# Editing a nanobody against a bacterial glutaredoxin

The target was a bacterial glutaredoxin, a small thiol-disulfide redox protein. The site lay along a helix and its flanking loops, where exposed hydrophobic side chains sat among charged ones.

Target sequence: MTLQESDILVYTTKVCPYCHAAKGLLNQKGVKFKEIDVSDPVERLALIEKAKGRKTVPQIFIKSQHIGGYDDLKALDDRGELDPLLL

Starting nanobody (VHH): QVQLQESGGGLVQAGGSLRLSCTVSGRTSGINLMGWFRQAAGKGREFVAAMSWRYGSTYHTDSVKGRFTISKDSAKNTMYLQMNSLKPEDTAVYYCAHLVPGASIRNPENVDNWGQGTQVTVSS

Folding the sequences together gives this model.
């Protein structure tokens, strides 16, 4: 099964070093993802609801699973658990 | 379906205050975002304020920031709009709205469900 761009969501803002790191890690895996810019404060409300109260960026979702931020994504990858989610 | 009913509108002098209420009923367990819009005569519906239903974060459009406060009472499934320092330009029909995440919240086309509206008239 081939991942669609919409299967991976990354919530970001314009000035966000950890967002760049998260996108970089996903790019290294060769997957496409949808970037959702929440620089507008009102759009941050939608993120808060989807991320169960988390307000920070990045927030990553893979196949509807809430991964968390960059540290959470990196930890999954370090454990070898990220690649199976991307299949 | 979520069902919405506004109350609390009326006539008030400039500088005065009103509190609008929106009672939410029906299938309330999936509510994510709620908000207020207003429509002045001859105009489209304009975004006023929104809140995260479960987590309490709020946003107010610039023209009402500092004067209006969106809030809720979770026990009563009721959303409020406290309107202070009212101006004649605040005159409009105010609508309670259930908002759909993932699309622009400011755009009334993305509202899932509307209340019937309540008139607010601010005299000079």
């Amino acid at each position: 099964m081939t991942l669609q761009e919409s299967d991976i969501l990354v919530y970001t803002t314009k000035v966000c070093p950890y967002c760049h790191a998260a996108k970089g890690l996903l790019n290294q895996k060769g997957v496409k993802f949808k970037e959702i810019d929440v620089s507008d404060p009102v759009e941050r409300l939608a993120l808060i609801e989807k991320a169960k109260g988390r307000k920070t960026v990045p927030q990553i979702f893979i196949k509807s699973q809430h991964i968390g931020g960059y540290d959470d994504l990196k930890a999954l990858d370090d454990r070898g658990e990220l690649d199976p989610l991307l299949l | 379906q979520v069902q919405l009913q506004e109350s609390g509108g009326g006539l008030v002098q400039a500088g005065g205050s009103l509190r609008l209420s929106c009672t939410v009923s029906g299938r309330t367990s999936g509510i994510n975002l709620m908000g207020w819009f207003r429509q002045a005569a001859g105009k489209g519906r304009e975004f006023v304020a929104a809140m995260s239903w479960r987590y309490g974060s709020t946003y107010h459009t610039d023209s009402v920031k500092g004067r209006f406060t969106i809030s809720k009472d979770s026990a009563k499934n009721t959303m409020y709009l406290q309107m202070n320092s009212l101006k004649p330009e605040d005159t409009a029909v105010y609508y309670c709205a259930h908002l759909v995440p993932g699309a622009s919240i400011r755009n009334p086309e993305n509202v899932d469900n509307w209340g019937q509206g309540t008139q607010v008239t601010v005299s000079s």

All structures and binding effects described here came from computation rather than measurement. Residues are numbered sequentially along each chain, not by an antibody scheme.

Initially, the binder's Phe47, Tyr59, Ile105 and Arg106 surrounded target Val42, while CDR1 and CDR2 gathered around target Glu49. Each mutant was built from, and compared with, the baseline, meaning the best design up to that point.

## I31T, Y59H and G102D

The mutant carrying I31T, Y59H and G102D ranked better than the start and became the baseline. In CDR2, His59 kept the tyrosine's contacts with target Pro41 and Val42, reached Leu45 and hydrogen-bonded to the Pro41 backbone. In CDR3, where glycine had only grazed target Ala46, Asp102 formed a salt bridge with target Lys50, a backbone hydrogen bond with Lys34 and a contact with Leu9.

The binder's neighbouring Pro101 newly engaged target Tyr11, Ala46 and Glu49, although its Trp53 lost a backbone hydrogen bond to Glu49. Position 31 remained peripheral. The wider CDR3 footprint plausibly helped, but no edit was tested alone.

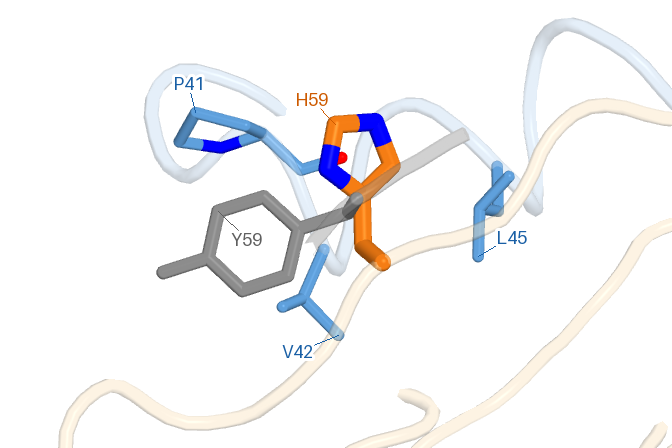
Y59H is shown with the old side chain in gray, the new one in orange, and target Pro41, Val42 and Leu45 in blue. The close-ups each come from a single predicted structure, whose polar contacts are dashed; the discussion ignores those that don't recur across predictions.

## Y55F and R106H

Together, Y55F and R106H were predicted to be very harmful. Tyr55 had rested on target Ile48, Glu49, Lys52 and Gly53, and Arg106 had paired with target Asp40. The mutant could not be placed reliably, but a shorter, mostly neutral histidine would probably not sustain that salt bridge.

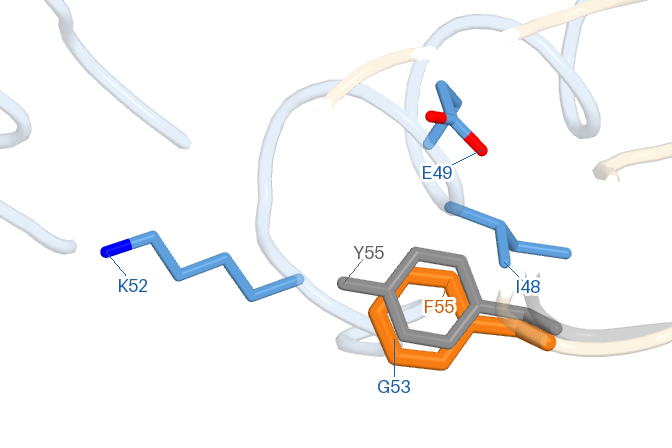
Y55F is shown beside target Ile48, Glu49, Lys52 and Gly53.

## T31D, W53H and Y55R

With T31D, W53H and Y55R, the design scored far below the baseline and had no dependable pose. Of the replaced residues, only Tyr55 had made substantial contact. Charge repulsion may have contributed, since the edits would put arginine near target Lys52 and aspartate near target Glu49.

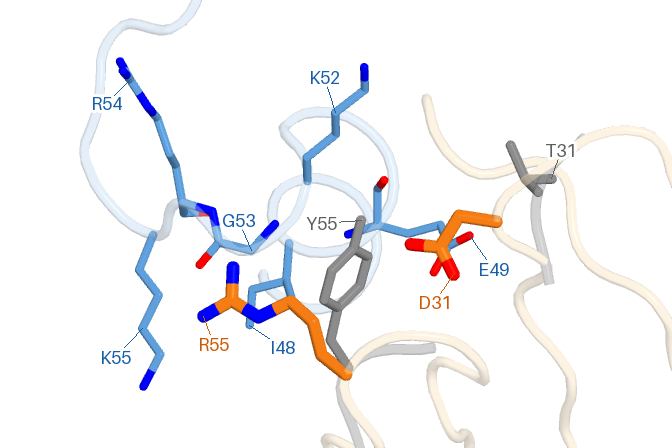
Y55R and T31D are laid onto the earlier pose, near target residues including Ile48, Glu49, Lys52 and Gly53.

## L33D and R106S

The L33D and R106S mutant ranked far worse. Leu33 in CDR1 had lain against target Leu45 and Glu49, a poor setting for a negative charge, and serine could not replace the ionic pairing of Arg106 with target Asp40. Both explanations were inferences, as the mutant's position was uncertain.

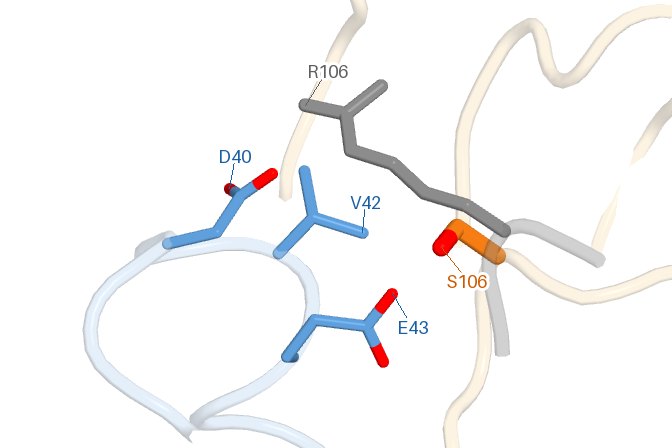
R106S is superimposed on the earlier pose with target Asp40, Val42 and Glu43.

## P101R and R106G

Combining P101R with R106G was predicted to be strongly harmful, and no credible complex emerged. Pro101 had nestled against target Ala46, Glu49 and Lys50, with a backbone hydrogen bond to Tyr11. Removing a rigid proline while adding a flexible glycine may have loosened CDR3, besides removing the partner of target Asp40.

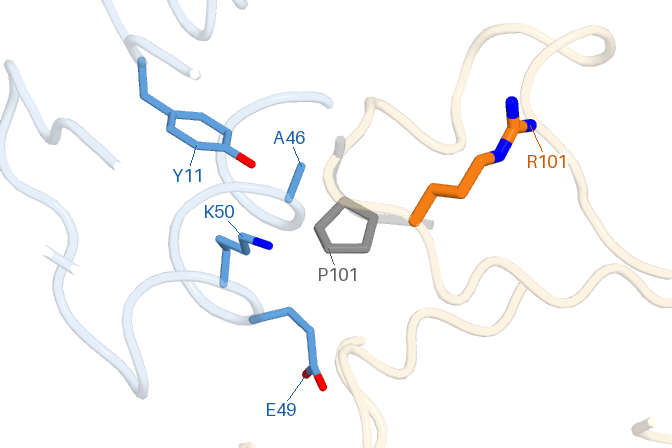
P101R is laid onto the earlier pose beside target Tyr11, Ala46, Glu49 and Lys50.

## L33E, S57W and P101N

The edits L33E, S57W and P101N left the design far below the baseline, with its placement unresolved. Glutamate would bring an acid near target Glu49, and asparagine would lack the proline ring's packing. Ser57 had only brushed target Leu45 and Ile48, and tryptophan may not have fitted there.

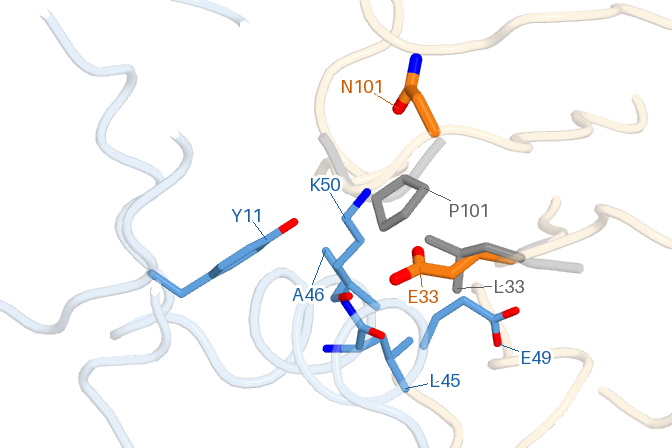
P101N and L33E are overlaid on the earlier pose with target Tyr11, Leu45, Ala46, Glu49 and Lys50.

## G30Y and H59V

The modelled interface improved with G30Y and H59V, and both were carried forward. Val59 gave up the histidine's hydrogen bond and packing with target Pro41 but stayed against Val42 and Leu45, natural partners for a compact hydrophobic side chain. That hydrogen bond therefore appeared dispensable. Tyr30 made no persistent contact, and binder Tyr55 lost its packing against target Ile48, so no added contact accounted for the gain.

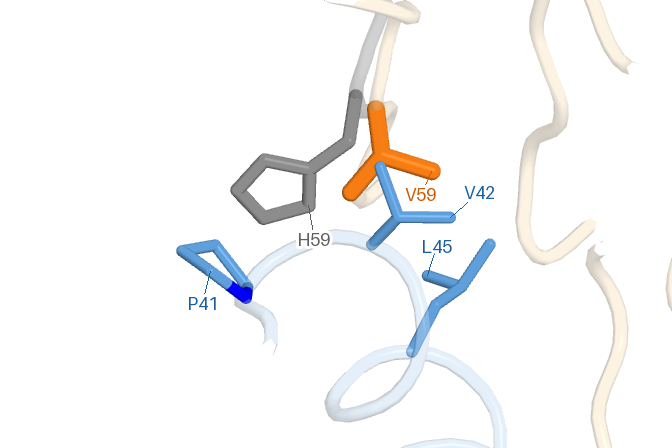
H59V is shown with target Pro41, Val42 and Leu45.

## Y55K and A103I

After Y55K and A103I, the modelled interface deteriorated sharply. Lys55 merely skimmed target Ile48, whereas tyrosine had lain against Glu49 and Lys52, suggesting that a flexible cation covered this surface poorly. Ile103 made closer contact with target Lys34 than alanine had, but binder Asp102 lost its backbone hydrogen bond to that residue.

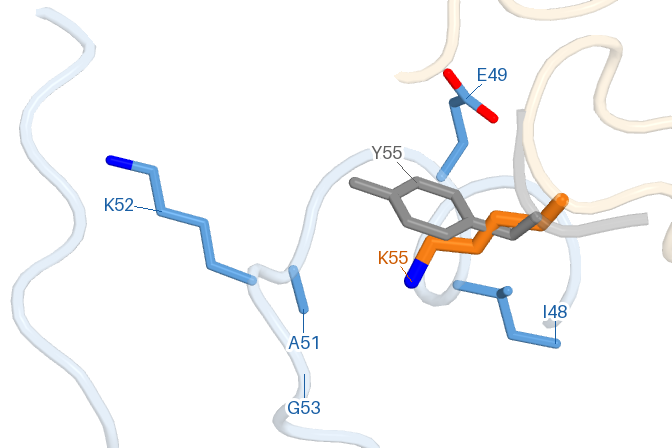
Y55K appears alongside target Ile48, Glu49, Ala51, Lys52 and Gly53.

## Y55W and P101I

The mutant with Y55W and P101I ranked far worse than the baseline. Trp55 still met target Glu49 and Lys52, and Ile101 kept the backbone hydrogen bond to target Tyr11. Contact with target Ala46 passed from position 101 to binder Leu33. These small differences did not explain so large a drop.

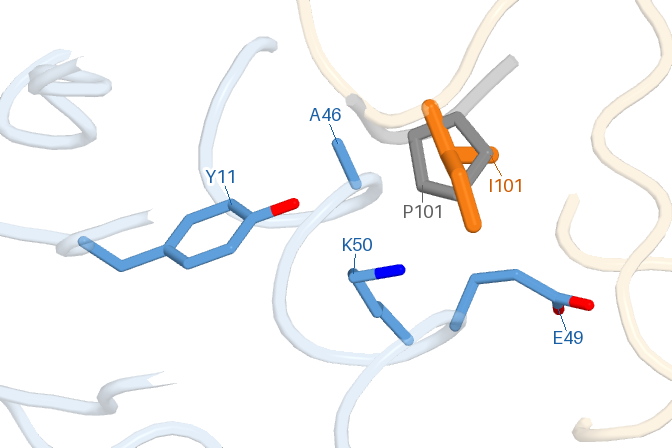
P101I is shown among target Tyr11, Ala46, Glu49 and Lys50.

## S52M and P101V

Pairing S52M with P101V was predicted to be highly harmful and gave no trustworthy pose. Ser52 had hydrogen-bonded to target Glu49, a role the methionine side chain cannot fill. Valine is close to proline in size but lacks its backbone constraint, which may also have mattered.

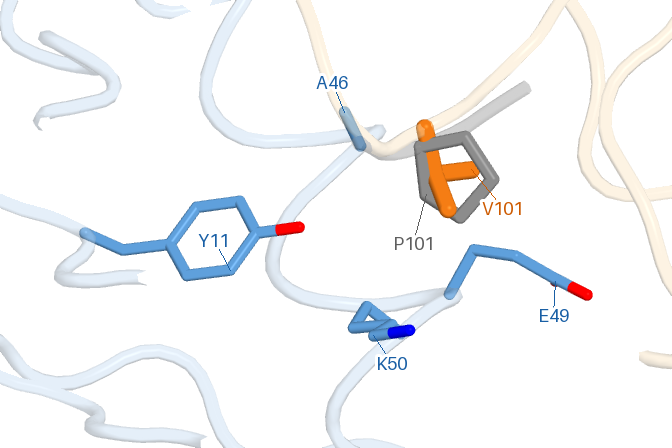
P101V is shown against target Tyr11, Ala46, Glu49 and Lys50.

## V59Y and P101Y

Restoring tyrosine through V59Y, together with P101Y, put the design far below the baseline. Tyr59 traded target Leu45 for Pro41, and Tyr101 lost the proline's links to target Tyr11 and Lys50. Binder Asp102 also lost its salt bridge and Arg106 its backbone hydrogen bond to target Glu43, consistent with a disturbed CDR3.

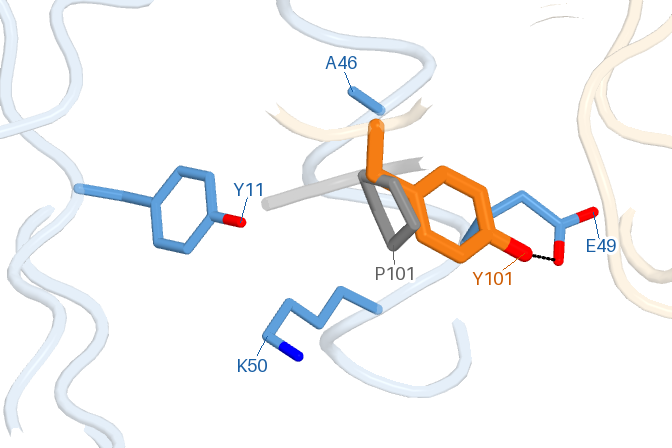
P101Y appears with target Tyr11, Ala46, Glu49 and Lys50.

## A50Y, S52K and R106I

The combination of A50Y, S52K and R106I ranked far worse, with no reliable bound arrangement. Two small CDR2 residues, near target Leu45 and Glu49, became large ones that may have crowded the helix. Isoleucine at position 106 also offered no charge to target Asp40.

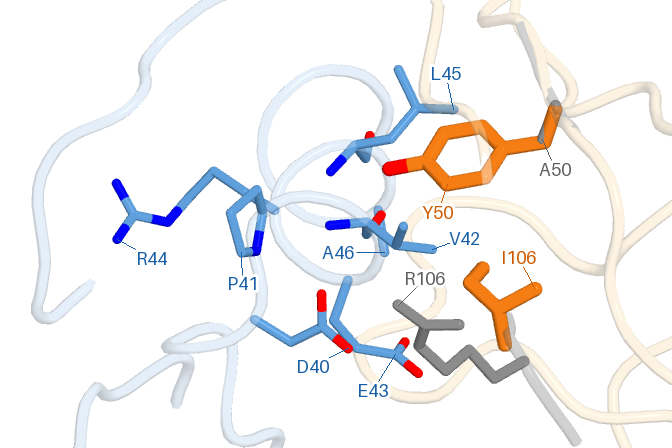
R106I and A50Y are laid onto the earlier pose along target Asp40 through Ala46.

## A50N, D102N and I105Y

Introducing A50N, D102N and I105Y was predicted to be severely harmful, and the binder's orientation became uncertain. Asn102 lacked the charge that had paired with target Lys50. Ile105 had fitted against target Val42, Glu43 and Leu45, where tyrosine may have been too large, while Ala50 had made only marginal contact.

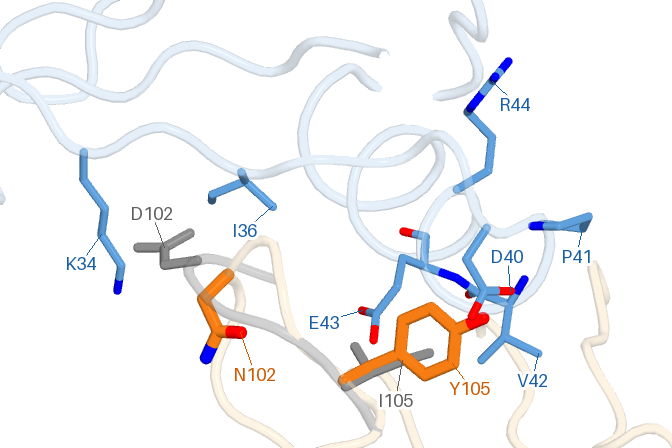
D102N and I105Y are overlaid on the earlier pose with target Lys34, Ile36 and Asp40 through Arg44.

## N32S, L33G and P101G

The modelled interface deteriorated greatly with N32S, L33G and P101G. Ser32 lost the asparagine's backbone hydrogen bond to target Glu49, and neither glycine maintained contact with the helix. The binder shifted, and its Asp102 and Ile105 lost their backbone hydrogen bonds, suggesting that the removed side chains had helped position CDR3.

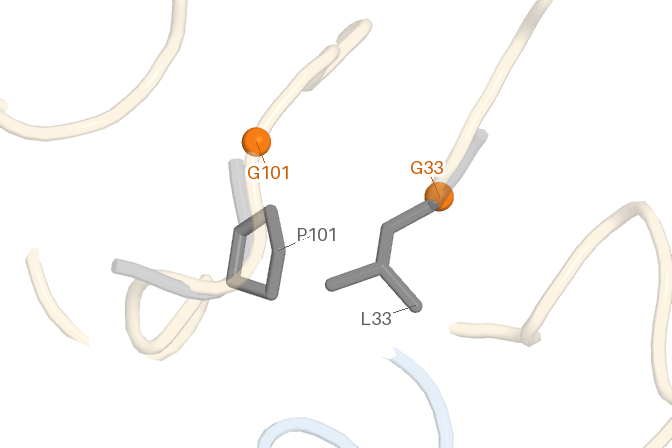
P101G and L33G are shown with the old binder laid onto the new pose and no target residue near enough to draw.

## L33F, V59G and I105L

A mutant bearing L33F, V59G and I105L scored far below the baseline. Phe33 retained the leucine's partners, but Gly59 scarcely reached target Val42 and Leu45, and Leu105 lost its packing and backbone hydrogen bond with target Glu43. Binder Pro101 also disengaged from target Tyr11, Ala46 and Glu49. Side-chain shape seemed to matter here as well as hydrophobicity.

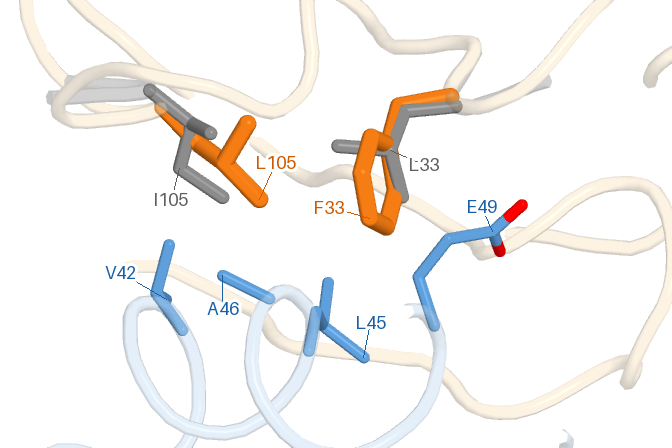
I105L and L33F are shown near target Val42, Leu45, Ala46 and Glu49, with the old binder laid onto the new pose.

## R54N and T58R

The CDR2 edits R54N and T58R were predicted to be helpful and were retained. Binder Arg54 had formed a salt bridge with target Glu49 in the starting design but had no stable contact in the baseline, and Asn54 had none either. Arg58, like threonine, only grazed target Leu45. The contacts did not explain the improvement.

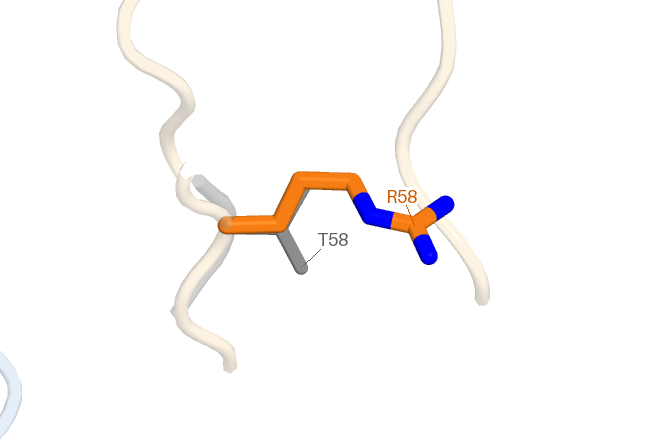
T58R is shown with no target residue close enough to be drawn.

## The resulting design and the target's preferences

The best design carried G30Y, I31T, R54N, T58R, Y59V (by way of histidine) and G102D. It ranked far better than the start, and its interface was predicted with moderate confidence.

Final sequence: QVQLQESGGGLVQAGGSLRLSCTVSGRTSYTNLMGWFRQAAGKGREFVAAMSWNYGSRVHTDSVKGRFTISKDSAKNTMYLQMNSLKPEDTAVYYCAHLVPDASIRNPENVDNWGQGTQVTVSS

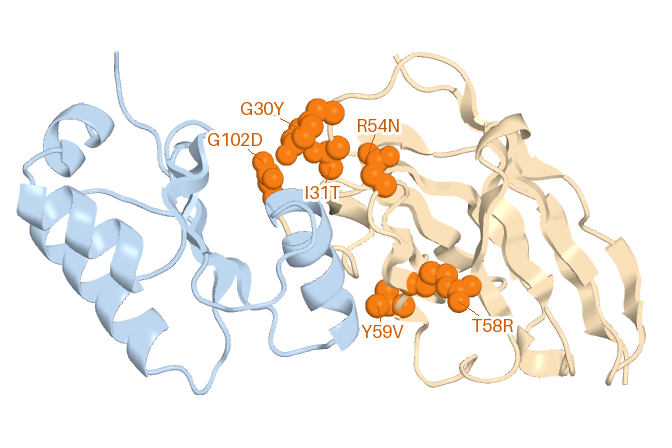
The whole final complex is shown with the target in pale blue, the binder in pale orange and side chains that differ from the start as orange spheres.

Because every mutant combined edits, preferences at single positions remained inferences. The predictions favored covering target Val42 and Leu45 with closely fitting hydrophobic side chains, supplied by binder Leu33, Phe47, Val59 and Ile105. Around that patch they favored complementary charges, with binder Asp102 facing target Lys50 and binder Arg106 facing target Asp40. The binder's small, polar Ser52 and Ser104 hydrogen-bonded to target Glu49 and Glu43, respectively.

The models also favored keeping the binder's rigid Pro101 between target Tyr11 and the helix, and its Tyr55 against the helix end. Every mutant that replaced either, even conservatively, ranked far worse. On the same predicted evidence, the binder changes to avoid were acids at position 33, bulky residues at 50 or 52, loss of charge at 102 or 106, and glycines or larger aromatics in place of the aliphatic residues covering the hydrophobic patch.